Student: The target is a putative translation initiation inhibitor of the yjgF family: MTIDLIETAEAALPLGHYSQAAAHRGTLYLSGILPVALDGDTLAVRPFDEQVDLVLAHAGAILSKAGATVADIVKVSIYMTDISNWTSFDARYARFVGNHRPARAVIPVPALHHGFDVEIELIAAVKG

The starting nanobody, numbered sequentially along its chain, is: EVQLVESGGGLVQAGGSLRLSCVASGIDLDYYYLAWYRQPPGNERDWVATIFGSYISYADSVKGRFTVSRDNAKNTLYLQMNSLEPEDTATYYCWDLRYNIWGQGTLVTVSS

In silico complex, binder last:
């Protein structure tokens, strides 16, 4: 059994020493996703709702590359710098996952890299 | 049930334009993760563009020439393809992440 490292140009490429995701024994582990533009720009901090769309879009691209879909998501961890954004995040997230209800945690944090307001990481099931 | 149907393909001369349509049923295009892919003859399927919420992105090979848009009243996603070249020849597919549903595809042939 090997560890398969996932990379796709459909999502922001890693800006450090990590992969977008790693698959092992039927489980896909996505790295924390920040709302970095597809070209790698970290200086443009967008409105919160656009940051949410961007991190979910990156997650979608990575899931697709790994042969997974939204229904395969097992766990989502969400890191926020301002918990007052909970309702806005939740509304968009619920539309993204649809009828699926994966395990979830929302974690307030003091800051995120580059001054972003939201980061997500996912665990999903994939064919092994 | 979710269904995606592409149309608008055809034969076009290099430098020309085409607009592809993807009509969706069973989903609301406003906040679905949708993408265009294409499969050149004898090659693997390549990503073209993605739309999700306010996010739109393009493969480098089509950036500046192709534009994704949608018409919520018609529940239709569009791909406007300008400055077409022979290497754009492919079957174009609309795809949905949530249900992993592909359309049947629409063939675009660009002649020199």

Tutor: All structures and outcomes here are computed predictions, untested by experiment.

Student: The first mutant is Gly53Leu, in the binder's CDR2, where glycine only grazes the target's Asp53. Is complex formation predicted to be favoured or disfavoured?

Tutor: Favoured. Leucine rests against the target's Asp53, Arg92 and Arg95. Binder Asp30 loses its salt bridge to that Arg95, and binder Tyr31 its contacts with Asp53, but filling the space beside the arginines' long side chains apparently outweighs this. The mutant becomes the parent.

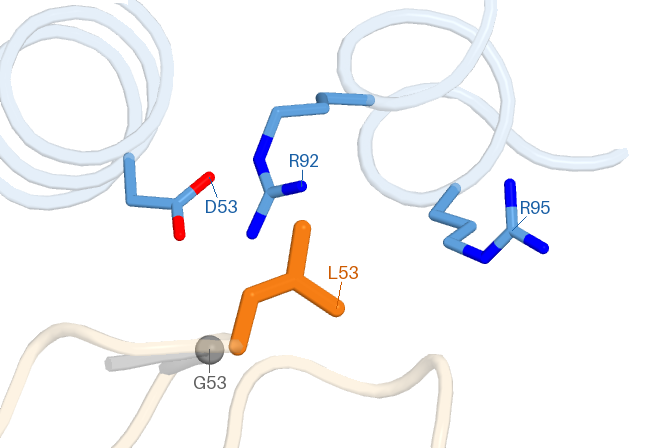
Gly53Leu, with the old residue in gray, the new in orange, and target Asp53, Arg92 and Arg95 in blue. Dashes in these pictures mark polar contacts in a single prediction; the description keeps to bonds found in a majority of the models.

Student: Phe52, in CDR2, lies against target Asp53, Leu56 and Phe96. Does Phe52Tyr undermine what the parent does well?

Tutor: Yes, predicted binding falls sharply. The hydroxyl bonds to the backbone of target Arg92, and binder Ser57 meets target Leu38, but binder Leu53 loses target Arg95. Accommodating a polar group here may disturb the neighbouring packing.

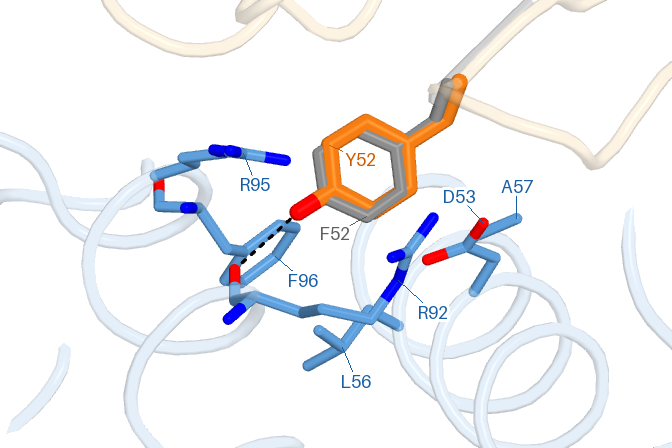
Phe52Tyr with target Asp53, Leu56, Arg92, Arg95 and Phe96.

Student: Ser54, in CDR2, hydrogen-bonds to target Asp53 through both backbone and side chain. How does binding shift, if at all, with Ser54Asn?

Tutor: It is predicted to shift far downward. No reliable binding arrangement emerges, so there are no new contacts to interpret. Serine's short hydroxyl probably suits the carboxylate in a way the longer amide cannot.

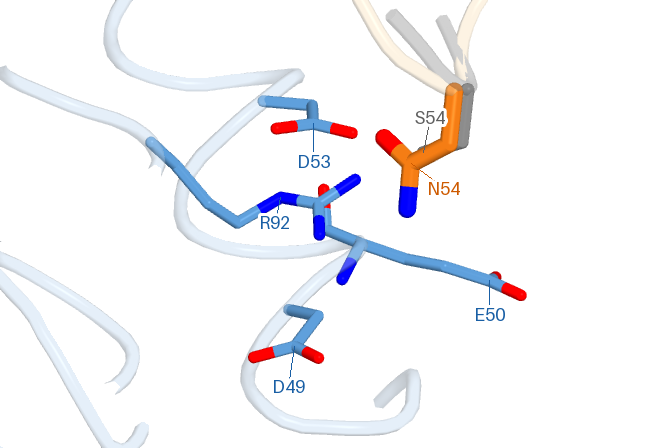
Ser54Asn laid onto the parent's pose, with target Asp49, Glu50, Asp53 and Arg92.

Student: Tyr33, in CDR1, touches target Ala57, Gly60 and Phe96 and hydrogen-bonds to the backbone of Ala57 and Ala61. Leu97, in CDR3, touches target Gly60, Val70 and Phe96, its backbone bonding to Thr69. How would you categorise Tyr33Phe with Leu97Thr?

Tutor: Affinity-reducing, as modelled. Phenylalanine keeps target Ala57 and Gly60 but loses the hydrogen bonds and Phe96, while threonine hardly reaches the target. Either the missing hydroxyl or the smaller, more polar residue at 97 could be responsible.

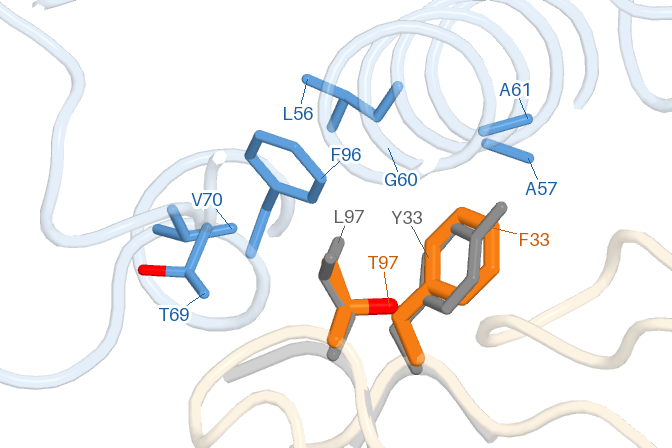
Tyr33Phe and Leu97Thr with target Ala57, Gly60, Ala61, Thr69, Val70 and Phe96.

Student: Asp30, in CDR1, now has no steady contact, and Tyr58, in CDR2, just brushes target Leu38. Is the mutant with Asp30Glu and Tyr58Phe expected to bind worse?

Tutor: No, better, and it becomes the parent. Glutamate also lacks a steady partner and phenylalanine still only brushes Leu38, so the contacts don't explain the gain, and neither substitution can be credited separately.

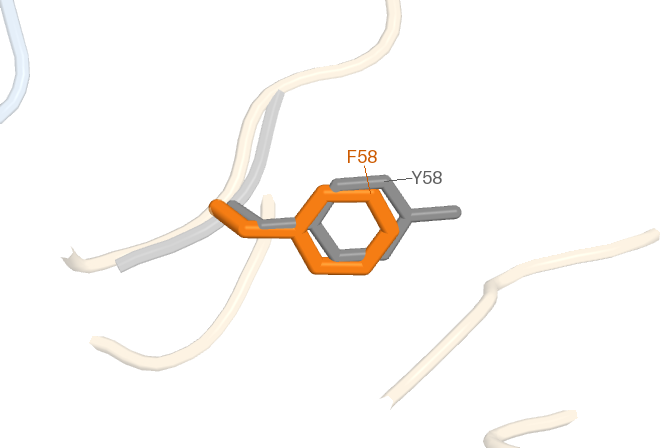
Tyr58Phe, with no target residue close enough to draw.

Student: Leu53 sits against target Asp53, Arg92 and Arg95, and Arg98, in CDR3, hydrogen-bonds to the backbone of target Arg95. Do Leu53Phe and Arg98Phe together favour or disfavour the complex?

Tutor: They strongly disfavour it in the prediction. Phe53 keeps leucine's partners, while Phe98 trades the hydrogen bond for contact with target Val70, Val97 and Gly98. A rigid ring may fit poorly at either site, or the lost bond may matter.

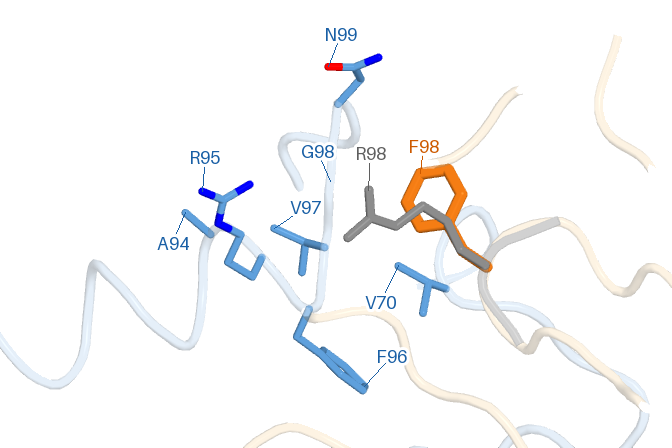
Arg98Phe with target Val70, Arg95, Val97 and Gly98.

Student: Tyr31, in CDR1, leans on target Arg95. Does Tyr31Asp undermine the parent's predicted binding?

Tutor: Yes, it does. Aspartate forms a salt bridge with that arginine, and binder Leu97 gains a backbone bond to target Thr69, but binder Arg98 loses its bond to the Arg95 backbone. An attractive charge pair may not repay the changes around it.

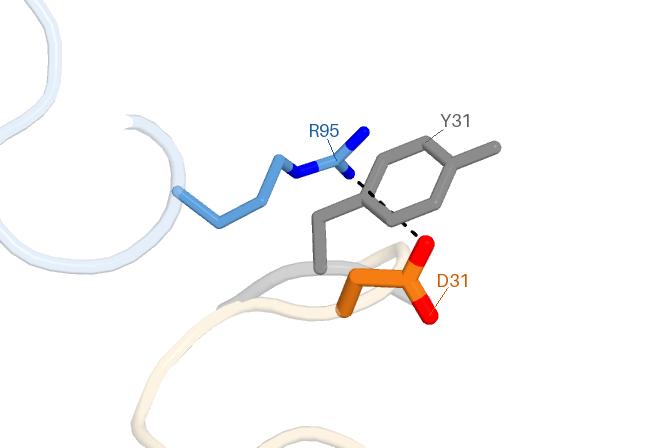
Tyr31Asp with target Arg95.

Student: Can you tell me how binding shifts with Arg98Gln, given the arginine's bond to the backbone of target Arg95?

Tutor: Predicted binding doesn't appreciably shift, so the parent stays. Glutamine bonds to the backbone of target Arg95 and Phe96, suggesting that a neutral hydrogen-bond donor can do this job without the positive charge.

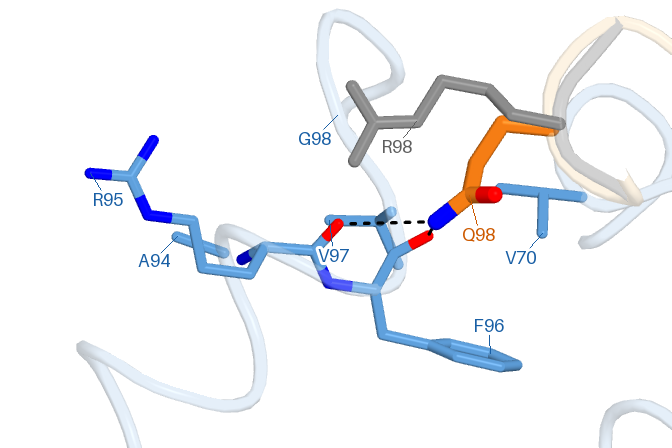
Arg98Gln with target Val70, Arg95 and Phe96.

Student: Next, Tyr31Asp comes with Ser57Gly. The tyrosine contacts target Arg95, and the serine, in CDR2, skims target Leu38. Is the pair affinity-enhancing, affinity-reducing or affinity-neutral?

Tutor: Affinity-neutral in the prediction, and it isn't kept. Asp31 again forms the salt bridge, and Gly57 skims Leu38 as serine does. Since Tyr31Asp alone is harmful, the glycine may be compensating.

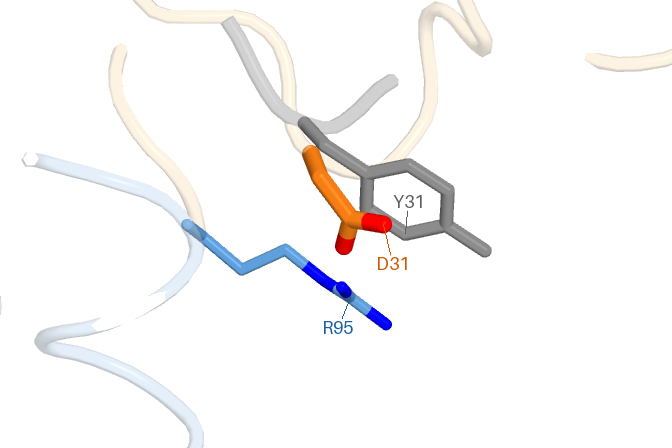
Tyr31Asp in the double mutant, with target Arg95.

Student: And Ser57Gly alone, at that faint contact with target Leu38? Is it going to bind worse?

Tutor: No, it is predicted to bind better, and it becomes the parent. The contact remains faint and offers no explanation. Perhaps having no side chain, or a more flexible backbone, helps CDR2 settle.

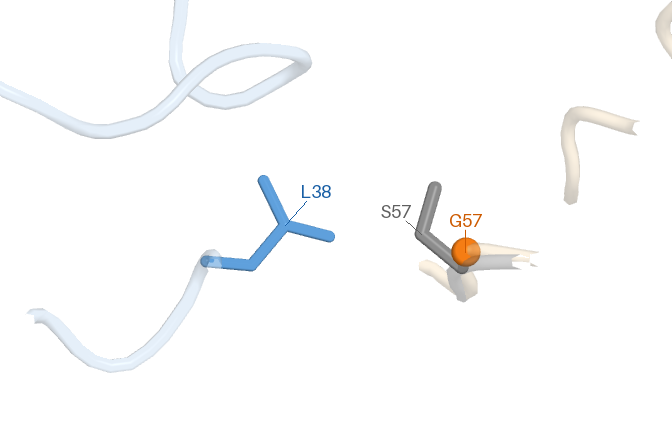
Ser57Gly with target Leu38.

Student: Tyr55, in CDR2, covers target Asp53, Leu54 and Ala57. Is complex formation favoured or disfavoured by Tyr55Leu?

Tutor: Heavily disfavoured, according to the prediction, which cannot place this mutant with confidence. Leucine is hydrophobic too, but this stretch of helix may need tyrosine's broad, flat ring.

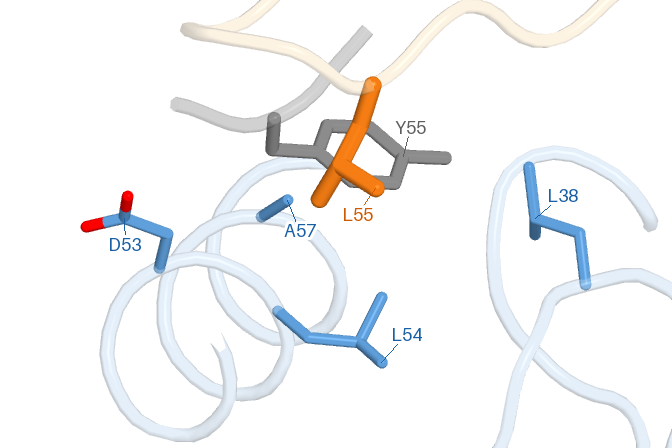
Tyr55Leu with target Leu38, Asp53, Leu54 and Ala57.

Student: The parent's Gly57 scarcely meets target Leu38. Does Gly57Asp undermine what already works?

Tutor: Yes, the predicted loss is large. The binder adopts a different pose, with Asp57 in a salt bridge to target Arg95. A charged side chain may be hard to accommodate in the original arrangement, and the new bridge apparently doesn't make up for leaving it.

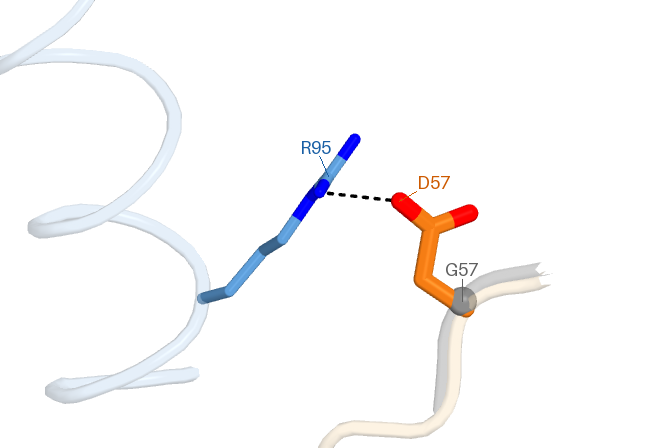
Gly57Asp with target Arg95, the parent laid onto the new pose.

Student: In the current parent, Phe52 touches target Asp53, Leu56, Arg95 and Phe96. How does binding shift with Phe52Tyr in this setting?

Tutor: It shifts downward in the model. Tyrosine loses target Arg95, binder Leu53 loses target Arg92 and Arg95, and binder Tyr33 loses target Phe96. In both settings, then, the added hydroxyl seems to loosen the surrounding packing.

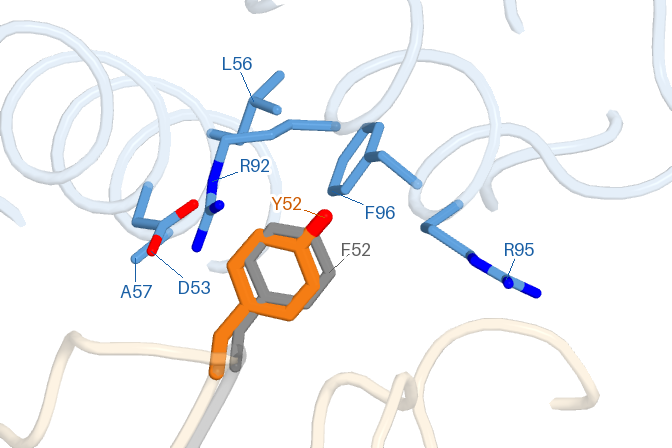
Phe52Tyr with target Asp53, Leu56, Arg92, Arg95 and Phe96.

Student: How would you categorise Tyr31His with Phe52Leu? They replace the ring on target Arg95 and the ring on that same patch around target Leu56 and Phe96.

Tutor: Affinity-reducing, by prediction. Histidine finds no steady contact. Leucine touches target Leu56, Ala57 and Phe96 but not Asp53 or Arg95, and binder Tyr33 again loses Phe96. Leucine may fill the site less well, though the two effects aren't separated.

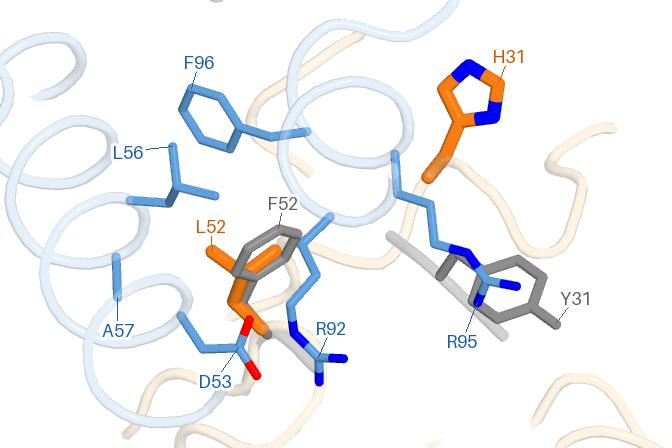
Phe52Leu and Tyr31His with target Asp53, Leu56, Ala57, Arg95 and Phe96.

Student: Leu97 nestles among target Gly60, Val70 and Phe96. Is the Leu97Val mutant expected to bind worse?

Tutor: Yes, worse. Valine only grazes Gly60, and although binder Arg98 now touches Val70 and Phe96, that isn't enough. Valine is a carbon shorter and probably lacks the reach for this hydrophobic patch.

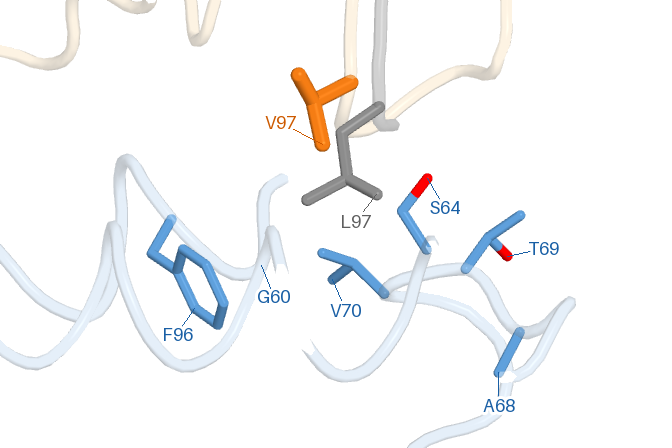
Leu97Val with target Gly60, Val70 and Phe96.

Student: Tyr31Ser replaces the ring resting on target Arg95. Is the complex favoured or disfavoured?

Tutor: Neither; predicted formation is about the same, and the parent stays. Serine makes no steady contact, so the ring looks dispensable. That suggests the cost of Tyr31Asp comes from aspartate itself, and it casts suspicion on Phe52Leu in the earlier pair.

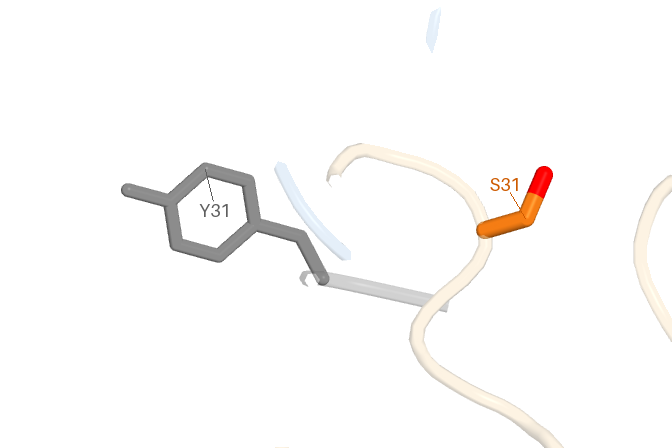
Tyr31Ser, the parent laid onto the new pose, with no target residue close enough to draw.

Student: Back at Leu97, against target Gly60, Val70 and Phe96, does Leu97Tyr undermine the parent?

Tutor: Yes, modelled binding weakens. Tyrosine hydrogen-bonds to target Glu10 and touches Gly60 and Ala61, but leaves Val70 and Phe96, while binder Arg98 picks up Val70. Where valine seems too short for the patch, tyrosine seems too large to sit in it.

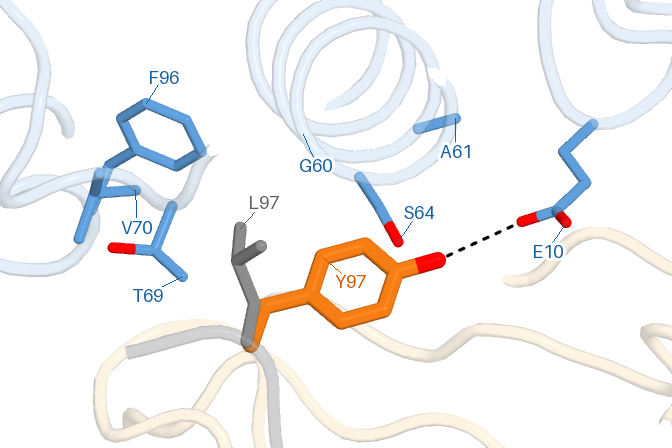
Leu97Tyr with target Glu10, Gly60, Ala61, Val70 and Phe96.

Student: Leu53 contacts target Asp53, Arg92 and Arg95, and Gly57 lies at the edge of target Leu38. How does binding shift with Leu53Arg plus Gly57Val?

Tutor: Steeply downward in the prediction, with no trustworthy pose. Arginine could be repelled by the target's arginines, and valine could crowd a site that prefers glycine. Either or both may be responsible.

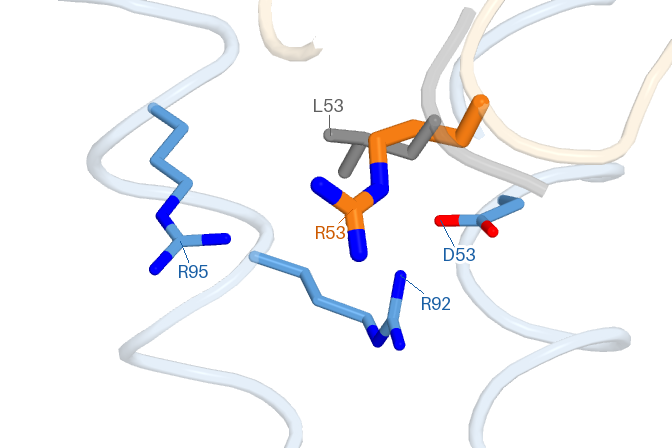
Leu53Arg with target Asp53, Arg92 and Arg95.

Student: Tyr33 bonds to the backbone of target Ala57 and Ala61 and touches Ala57, Gly60 and Phe96. Binder Arg98 bonds to the backbone of target Arg95. How would you categorise Tyr33Trp with Arg98His?

Tutor: Affinity-neutral, as computed, so the parent stays. Tryptophan bonds to the backbone of target Leu56 and covers Ala57, Gly60, Ala61 and Phe96. Histidine touches target Val70 and bonds to the backbone of Phe96, a residue binder Leu97 no longer contacts. The gains and losses seem to cancel.

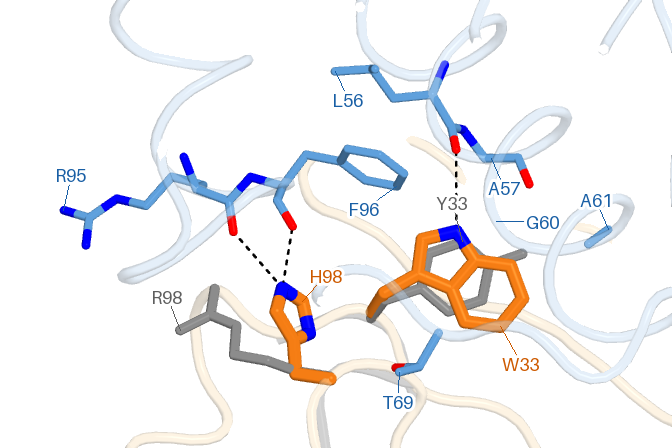
Tyr33Trp and Arg98His with target Leu56, Ala57, Gly60, Ala61, Arg95 and Phe96.

Student: Which design is best overall?

Tutor: The one carrying Asp30Glu, Gly53Leu, Ser57Gly and Tyr58Phe, which is predicted to bind far better than the start, with a confidently modelled interface: EVQLVESGGGLVQAGGSLRLSCVASGIDLEYYYLAWYRQPPGNERDWVATIFLSYIGFADSVKGRFTVSRDNAKNTLYLQMNSLEPEDTATYYCWDLRYNIWGQGTLVTVSS

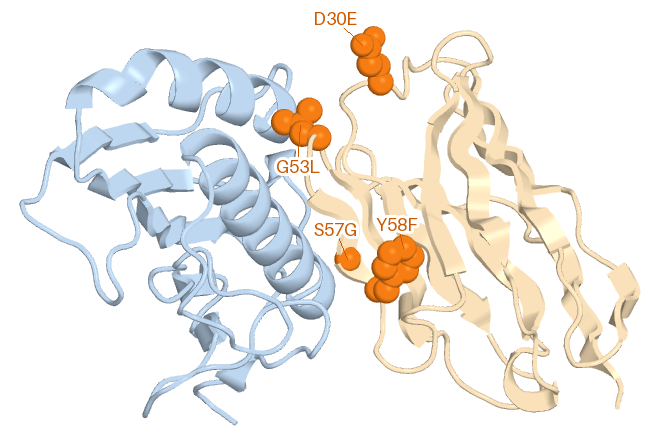
The final complex, with the target pale blue, the binder pale orange and the side chains that differ from the start as orange spheres.

Student: So what does this target want from a binder?

Tutor: The predictions favour closely fitted side chains on its helices, supported by hydrogen bonds. In CDR2, that means phenylalanine at 52 on target Leu56 and Phe96, leucine at 53 against target Arg92 and Arg95, serine at 54 bonding to target Asp53, and tyrosine at 55 over target Leu54 and Ala57. In CDR3, they favour leucine at 97, reaching target Val70 and Phe96. Glycine at 57 and the pairing of Glu30 with Phe58 also help, for reasons the contacts don't show.

Binder position 31 tolerates serine, 98 tolerates glutamine, and tryptophan at 33 with histidine at 98 keeps pace, both still bonding to the target's backbone. Binder Tyr37 and Trp47 meet target Glu10, and binder Trp95 meets target Ser64, but their importance is untested.

The predictions argue against a hydroxyl on the ring at 52, asparagine at 54, leucine at 55, a shorter or much bulkier residue at 97, and aspartate at 31 or 57. Here a new salt bridge or hydrogen bond is no sign of improvement if the existing fit is disturbed.